# Designing a nanobody against the CdiA C-terminal domain of Pseudoleptotrichia goodfellowii

The target is the tRNA nuclease CdiA C-terminal domain-containing protein from Pseudoleptotrichia goodfellowii. CdiA proteins are known for carrying toxic C-terminal domains into neighbouring bacteria during contact-dependent growth inhibition. The binder is a nanobody, a single antibody domain with three variable loops, CDR1 to CDR3.

Target sequence: MYEGKSDIEVKPQGSYKGQQAADYGEKGSVRPDISVKKDGELVETYEVKNYNKENYNSMASKIGEQAIKRAEELPKTATQKIVIDTRGQKITKEIKESVIKKIIEKSNGKIKKENIIFME

Starting nanobody: QVQLVESGGSLVQPGGSLRLSCAASGRSLSNFLMGWFRQAPGKEREFVAAIVWIVGITNYADSAKGRFTLSRDNTKNTVYLQMNSLKPDDTAVYYCAAAPISAGRLTPETAAYWGQGTQVTVSS

In silico complex, binder last:
Amino acid sequence: MYEGKSDIEVKPQGSYKGQQAADYGEKGSVRPDISVKKDGELVETYEVKNYNKENYNSMASKIGEQAIKRAEELPKTATQKIVIDTRGQKITKEIKESVIKKIIEKSNGKIKKENIIFME
Amino acid sequence: QVQLVESGGSLVQPGGSLRLSCAASGRSLSNFLMGWFRQAPGKEREFVAAIVWIVGITNYADSAKGRFTLSRDNTKNTVYLQMNSLKPDDTAVYYCAAAPISAGRLTPETAAYWGQGTQVTVSS
Repeated sequence: MYEGKSDIEVKPQGSYKGQQAADYGEKGSVRPDISVKKDGELVETYEVKNYNKENYNSMASKIGEQAIKRAEELPKTATQKIVIDTRGQKITKEIKESVIKKIIEKSNGKIKKENIIFME
Repeated sequence: QVQLVESGGSLVQPGGSLRLSCAASGRSLSNFLMGWFRQAPGKEREFVAAIVWIVGITNYADSAKGRFTLSRDNTKNTVYLQMNSLKPDDTAVYYCAAAPISAGRLTPETAAYWGQGTQVTVSS
């Protein structure tokens, strides 16, 4: 066996309900795009969004609605994070600030500013 | 499908610094874990550091924490391993590797792609 293996594991499309792992498709479950576990415990989830900038208001509303529902079903140890893939678009500082504010607002603060990441 | 080319290996003095690069080509890295392993003579290949490309999170072996920093450049499809405070024990061939994100971890067993390796020698 090899040494130095990280205790971090990632899982695409993990399903959760009632603060625990759930079967895929179980009614009322949530399914983050990427789950990150450390020492077997879910610590972070990531949503990756690739919207045209003209649709950022709709994107932010959807992110907010999902974040509220996910806060009910994910383990309390998990932090929700958002990746906004802007590659191929010109995104101004003003647009970034506007979308950040709307996500925080629509999520009732479940998503904090430091948890919104722009992929450029 | 994915080709990995390491560079930057050199002879350095103890306490010195070195930056390794791994340029990837062939396809988008968005669905990959990427990182570095190293192998000293007579030893097994050991994990150094990995990054989850799309989200940018990194993790490090205990031997690397606090001294090494892994980063990526999306425009160049390149990962960098910045190595500081180098010790003779860091002498090894350093290999870049990539695994699909569905593998969950970057390990020698999950890695689908490997570079040829670049030699780092810390004088002793």

Residues are numbered sequentially along each chain, not by an antibody scheme. The structures and the outcomes below are all computed; nothing here has been measured.

The site is a patch of strands edged by loops. Its strands offer the target's I8, V10, I34, V36, Y46, V48 and V83, a largely hydrophobic surface with charged residues such as E9, K38 and E44 among them. Around it lie the flexible start of the chain, including Y2 and E3, and the loop residue R87. The nanobody covers this patch with all three CDRs and part of its framework.

Each mutant is compared with the template, meaning the best design so far. A mutant that ranks better becomes the next template; otherwise the template stays as it is.

## S30D with E109V

Problem: Binder residue 30 is a small polar serine in CDR1, and residue 109 is an acid late in CDR3. What happens when the serine becomes an acid and the acid becomes a hydrophobic valine?

Solution: The double mutant ranks better and becomes the template. S30 hydrogen-bonds to the target's R87, while D30 forms a salt bridge with it, a natural match of opposite charges. E109 only grazes the target's Y2, and V109 has no steady contact. The binder's F47 also loses its packing on Y2. D30 looks the likelier source of the gain, but this pair alone cannot prove it.

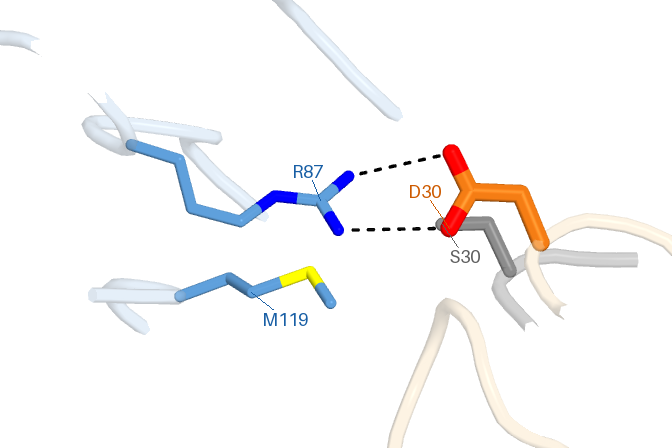
Close-up of S30D, with the old side chain in gray, the new one in orange and the target's R87 and M119 in blue. In every panel, a dashed line is a polar contact in that particular model; the text counts only contacts that most of the models share.

## R105Y

Problem: R105 sits in the middle of CDR3, a long side chain with a positive charge. Can a tyrosine, aromatic and uncharged, take its place?

Solution: This substitution ranks worse, so R105 stays. In the template, R105 packs on the target's E9 and pairs with its charge. Y105 touches more of the target, namely K5, S6, I8 and E9, but cannot form a salt bridge. That lost charge pairing may explain the result, though the binder's framework also loses contacts with the target's M1 and E3, including a backbone hydrogen bond from F47.

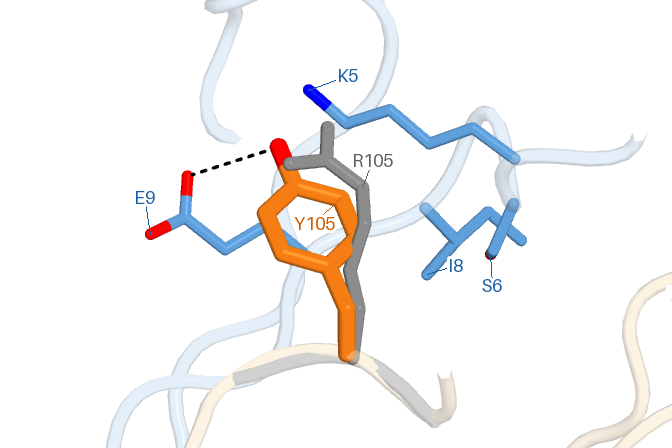
Close-up of R105Y beside the target's K5, S6, I8 and E9.

## I54F with I101T

Problem: Two isoleucines change together. I54 in CDR2 becomes a bulkier phenylalanine, and I101 in CDR3 becomes a more polar threonine. Does the interface accept both?

Solution: The mutant ranks far worse, and the template is unchanged. I54 packs on the target's V48 and M119, and I101 on its V10 and I34, so both serve hydrophobic ground. For the mutant, the model cannot settle on a reliable placement, which leaves no new contacts to interpret. The added bulk, the added polarity or both could be at fault.

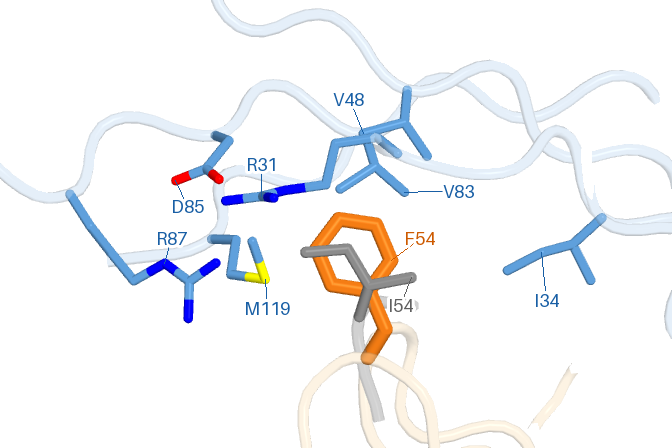
Close-up of I54F and the surrounding target residues, including V48, V83, R87 and M119.

## L33F with S102R

Problem: L33 lies in CDR1 and S102 in CDR3. What do a larger aromatic at the first and a long positive side chain at the second change?

Solution: Very little: the mutant scores level with the template, which is kept. Leucine and phenylalanine both pack on the target's V10, as two hydrophobic side chains plausibly would. Residue 102 only brushes the target's P12, whether serine or arginine. Some contacts elsewhere disappear, including the salt bridge between the binder's R105 and the target's E9, and the contacts do not explain why the ranking holds regardless.

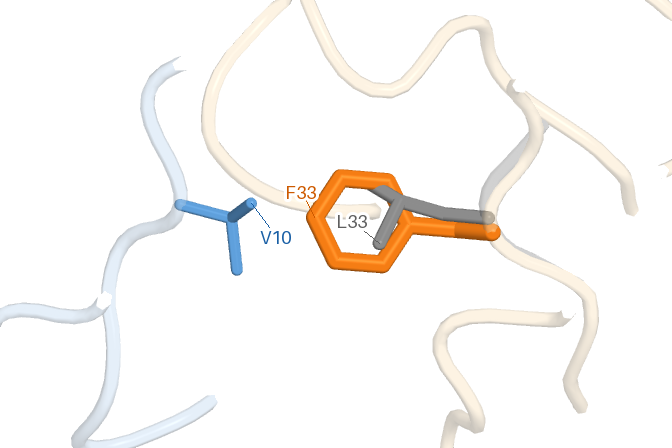
Close-up of L33F next to the target's V10.

## V109E

Problem: The template carries V109 near the end of CDR3. Does it matter if this residue goes back to glutamate?

Solution: Hardly at all. The mutant ranks about the same, and the template keeps V109. Neither side chain holds a steady contact with the target, which fits the flat result, although a few framework contacts with the target's E3 and G4 are lost. The comparison also clears up the first mutant: with D30 present, either residue at 109 does equally well, so the earlier predicted gain belongs mainly to S30D.

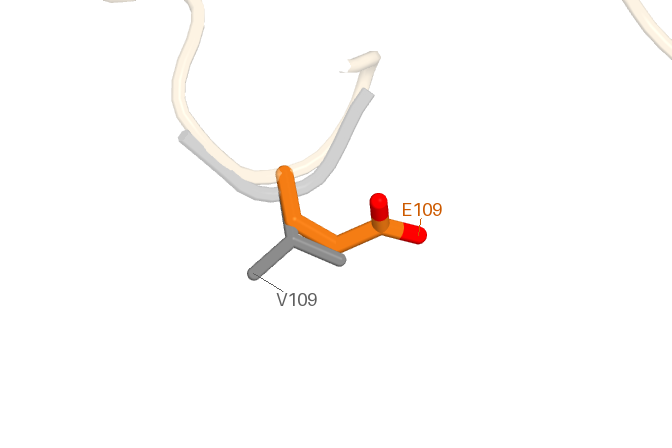
Close-up of V109E, where no target residue is close enough to be drawn.

## V55R

Problem: V55 is a compact hydrophobic residue in CDR2. Could a long, positively charged arginine work there?

Solution: The substitution is predicted to weaken binding severely, and V55 stays. The valine packs on the target's Y46 and V83. With arginine the model finds no dependable arrangement, so the new contacts are unknown. A likely reason is that a charged side chain is poorly suited to a spot where valine meets mainly hydrophobic surface.

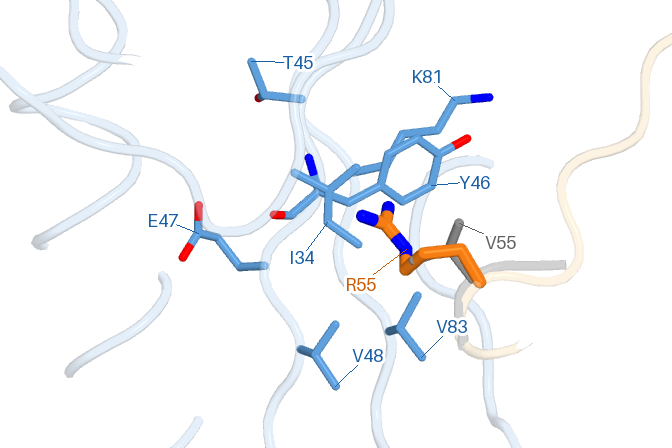
Close-up of V55R, laid onto the earlier design's pose, with target residues including Y46, V48, K81 and V83.

## S102T with P108E

Problem: Both positions are in CDR3. What follows when S102 gains a methyl group and P108 becomes an acid?

Solution: The ranking barely moves, and neither substitution is carried forward. T102 brushes the target's P12 just as S102 does. P108 packs on the target's Y2, whereas E108 has no steady contact. The framework residues E44, E46 and F47 lose contacts as well. Since the score holds, the packing of P108 on Y2 probably contributes little.

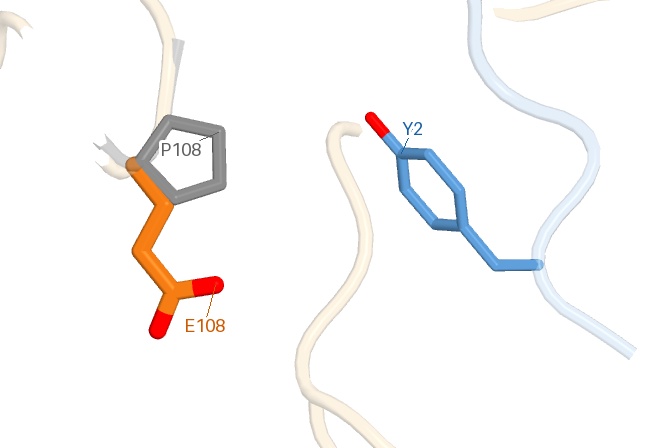
Close-up of P108E near the target's Y2.

## I101L with S102N

Problem: These neighbours sit side by side in CDR3. Does it help to reshape the hydrophobic residue at 101 while giving 102 a larger polar side chain?

Solution: The mutant scores about the same, leaving the template as it was. I101 packs on the target's V10 and I34; L101 keeps I34 but trades V10 for P12. N102 now packs on P12, where S102 merely grazes it. One hydrophobic residue replaces another of similar size at 101, which may be why little changes.

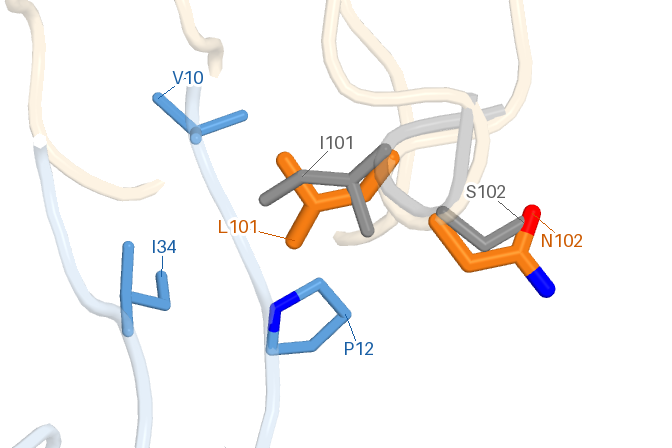
Close-up of I101L and S102N with the target's V10, P12 and I34.

## I101V

Problem: What if I101 is trimmed to valine, still hydrophobic but smaller?

Solution: Again there is no real difference in rank, and I101 remains. The isoleucine packs on the target's V10 and I34, while V101 makes only light contact with V10 and P12. Less contact without a penalty suggests that this position tolerates some loss of size when the side chain stays hydrophobic.

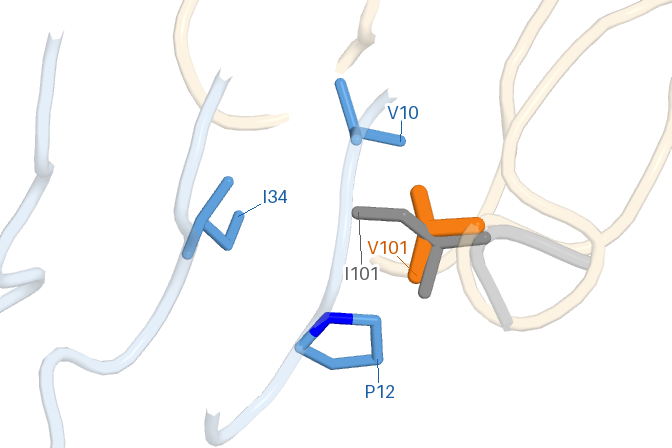
Close-up of I101V with the target's V10, P12 and I34.

## D30M

Problem: D30 in CDR1 carries a negative charge. Would a long, flexible and uncharged methionine serve as well?

Solution: It ranks lower than the template, so D30 is kept. The aspartate's salt bridge with the target's R87 is gone; M30 packs on R87 and M119 instead. The binder's E44 and N74 also lose their packing on the target's M1 and M119. The likeliest reading is that packing against R87 does not make up for losing an opposite charge.

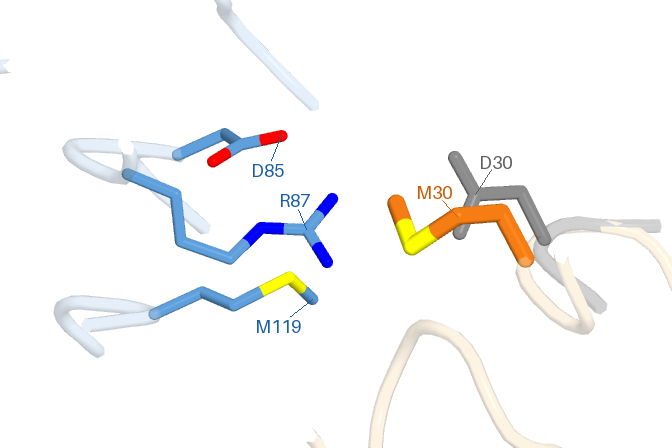
Close-up of D30M with the target's D85, R87 and M119.

## I57Y

Problem: I57 is a hydrophobic residue in CDR2. Does a tyrosine, larger and aromatic with a polar hydroxyl, suit its surroundings?

Solution: Yes, by prediction: the mutant scores above the template and replaces it. I57 packs on the target's V36 and Y46, while Y57 packs on I8, V36 and E44. Its larger ring probably helps it cover this mixed surface. The gain comes even though the binder's K65 now lies near the target's K38, a like charge, and F47 and T107 lose their packing on K5 and Y2.

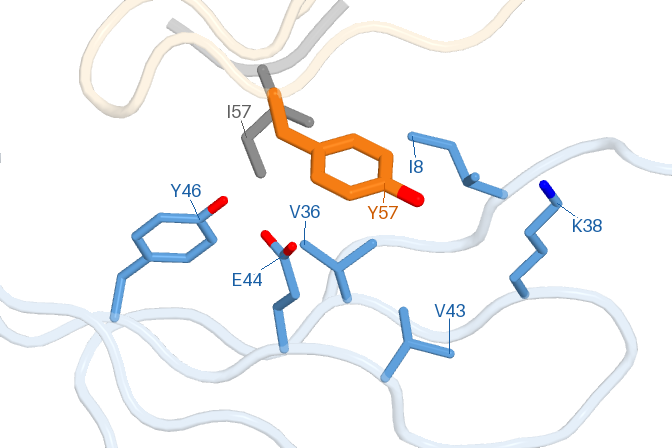
Close-up of I57Y among target residues including I8, V36, E44 and Y46.

## V55D with I101F

Problem: Here V55 in CDR2 becomes a small acid, and I101 in CDR3 a bulky aromatic. How does the interface respond?

Solution: The pair ranks far below the template, which stays in place. V55 packs on the target's Y46 and V83, and I101 on its V10 and I34. The model offers no trustworthy pose for the mutant. A charge at 55 is a plausible culprit, in line with V55R, but I101F is never tested alone and may share the blame.

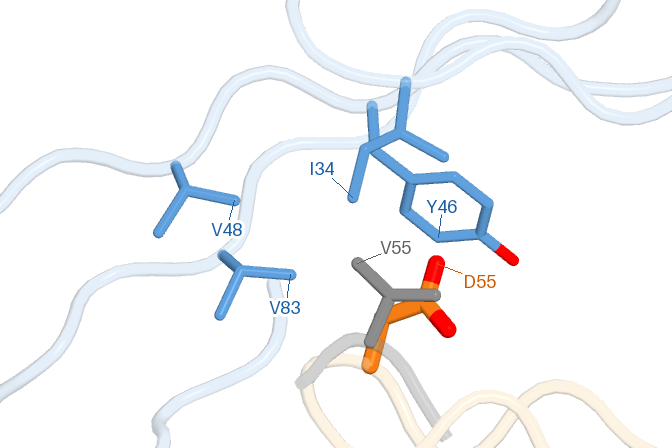
Close-up of V55D, laid onto the earlier design's pose, with the target's I34, Y46, V48 and V83.

## N59Y with V109E

Problem: N59 is a polar residue at the end of CDR2. What do a tyrosine there and a return to glutamate at 109 achieve together?

Solution: The double mutant is predicted to strengthen binding, and both substitutions enter the template. N59 packs on the target's I8; Y59 packs on S6 and I8, perhaps because its ring is larger. E109 just reaches Y2, and the binder's E46 sits near the target's E3, a like charge. V109E made no difference earlier, which points to Y59, though that test came before Y57 was in place.

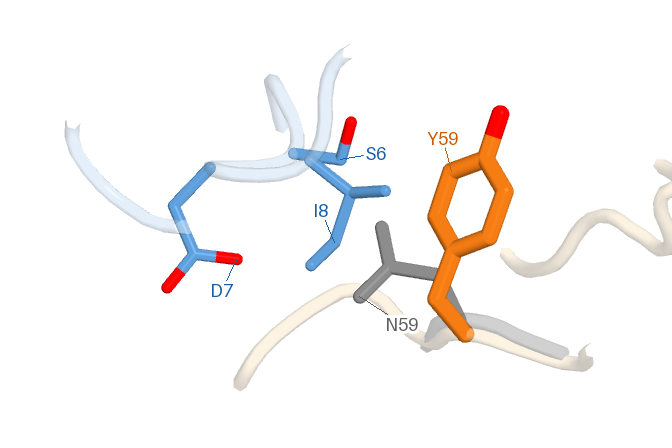
Close-up of N59Y with the target's S6, D7 and I8.

## L33I

Problem: L33 in CDR1 can also be swapped for its isomer, isoleucine. Does the branching matter?

Solution: Apparently not. The two rank about equally, and L33 stays. Both side chains pack on the target's V10, and they match in size and hydrophobicity, so a flat result is unsurprising.

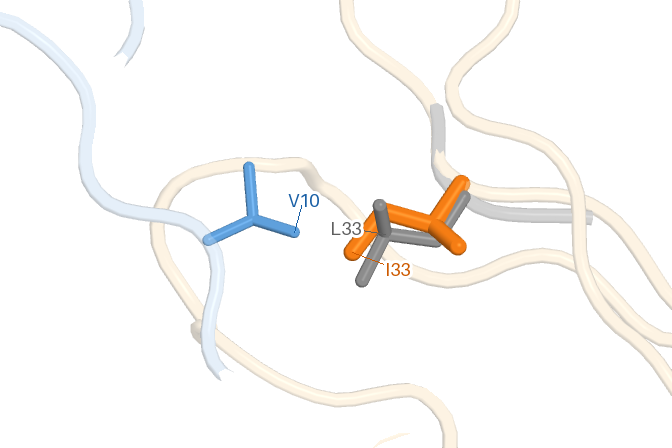
Close-up of L33I next to the target's V10.

## W53A with S102K

Problem: W53 is a large aromatic in CDR2. Can it shrink to alanine while S102 in CDR3 becomes a positively charged lysine?

Solution: The score stays essentially level, and the template keeps W53 and S102. Tryptophan and alanine both touch the target's M119 only lightly, and residue 102 still just grazes P12. Elsewhere, the binder's R72 comes near the target's R87, a like charge, while E46 moves out of range of E3. W53 seems to add little here despite its size.

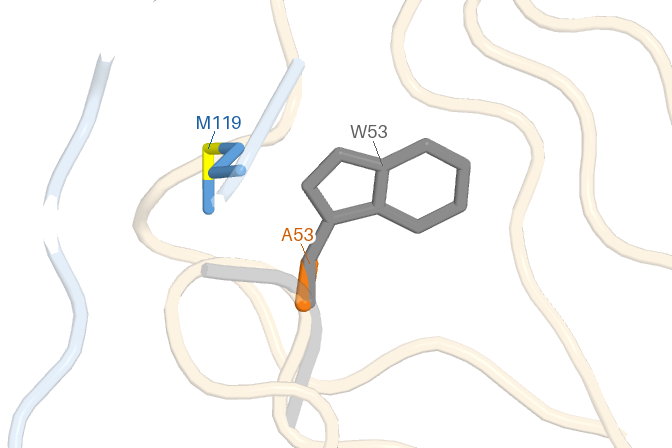
Close-up of W53A near the target's M119.

## V55S

Problem: Serine is small and uncharged, but more polar than valine. Is it a gentler replacement for V55?

Solution: This mutant ranks worse too, and V55 remains. S55 still packs on the target's Y46 but loses V83. The binder's N74 gains a hydrogen bond to the target's R87, which evidently does not compensate. Serine has less hydrophobic surface to offer, a likely reason for the drop.

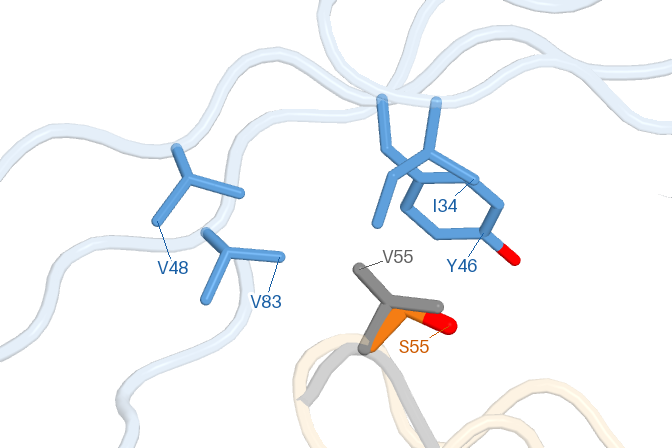
Close-up of V55S with the target's I34, Y46, V48 and V83.

## The final design

The best design is therefore the template that gained Y59 and E109. It differs from the starting nanobody by S30D, I57Y and N59Y, since residue 109 is back to its original glutamate, and it is predicted to rank far better than the start.

Final nanobody: QVQLVESGGSLVQPGGSLRLSCAASGRSLDNFLMGWFRQAPGKEREFVAAIVWIVGYTYYADSAKGRFTLSRDNTKNTVYLQMNSLKPDDTAVYYCAAAPISAGRLTPETAAYWGQGTQVTVSS

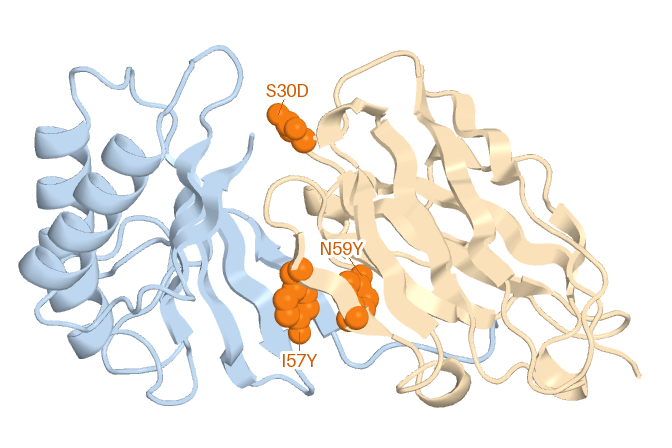
The whole final complex, with the target in pale blue, the binder in pale orange and the side chains that differ from the start as orange spheres.

## What this target wants from a binder

The predictions favor a hydrophobic centre with a well-placed charge at its edge. At binder position 55, facing the target's Y46 and V83, valine is the best residue tried: serine costs something, and the mutants with arginine or aspartate fall much further, the aspartate alongside a second substitution.

Position 30 calls for a negative charge to meet the target's R87; serine and methionine both rank lower. Position 105 favors arginine over tyrosine, probably for its polar and charged contacts around the target's E9.

Tyrosine suits position 57, where it spans hydrophobic and polar target residues, and probably position 59, beside S6 and I8. Position 33 needs only a hydrophobic side chain against V10, and position 101 accepts isoleucine, leucine or valine. Threonine and phenylalanine at 101 appear only in poorly ranked pairs, as does phenylalanine at 54, so caution is wise there without a firm verdict.

Positions 53, 102, 108 and 109 matter little in these predictions. What to avoid above all is charge or added polarity at position 55, and trading away the acid at position 30. Broader contact alone is not a reliable guide, as R105Y shows.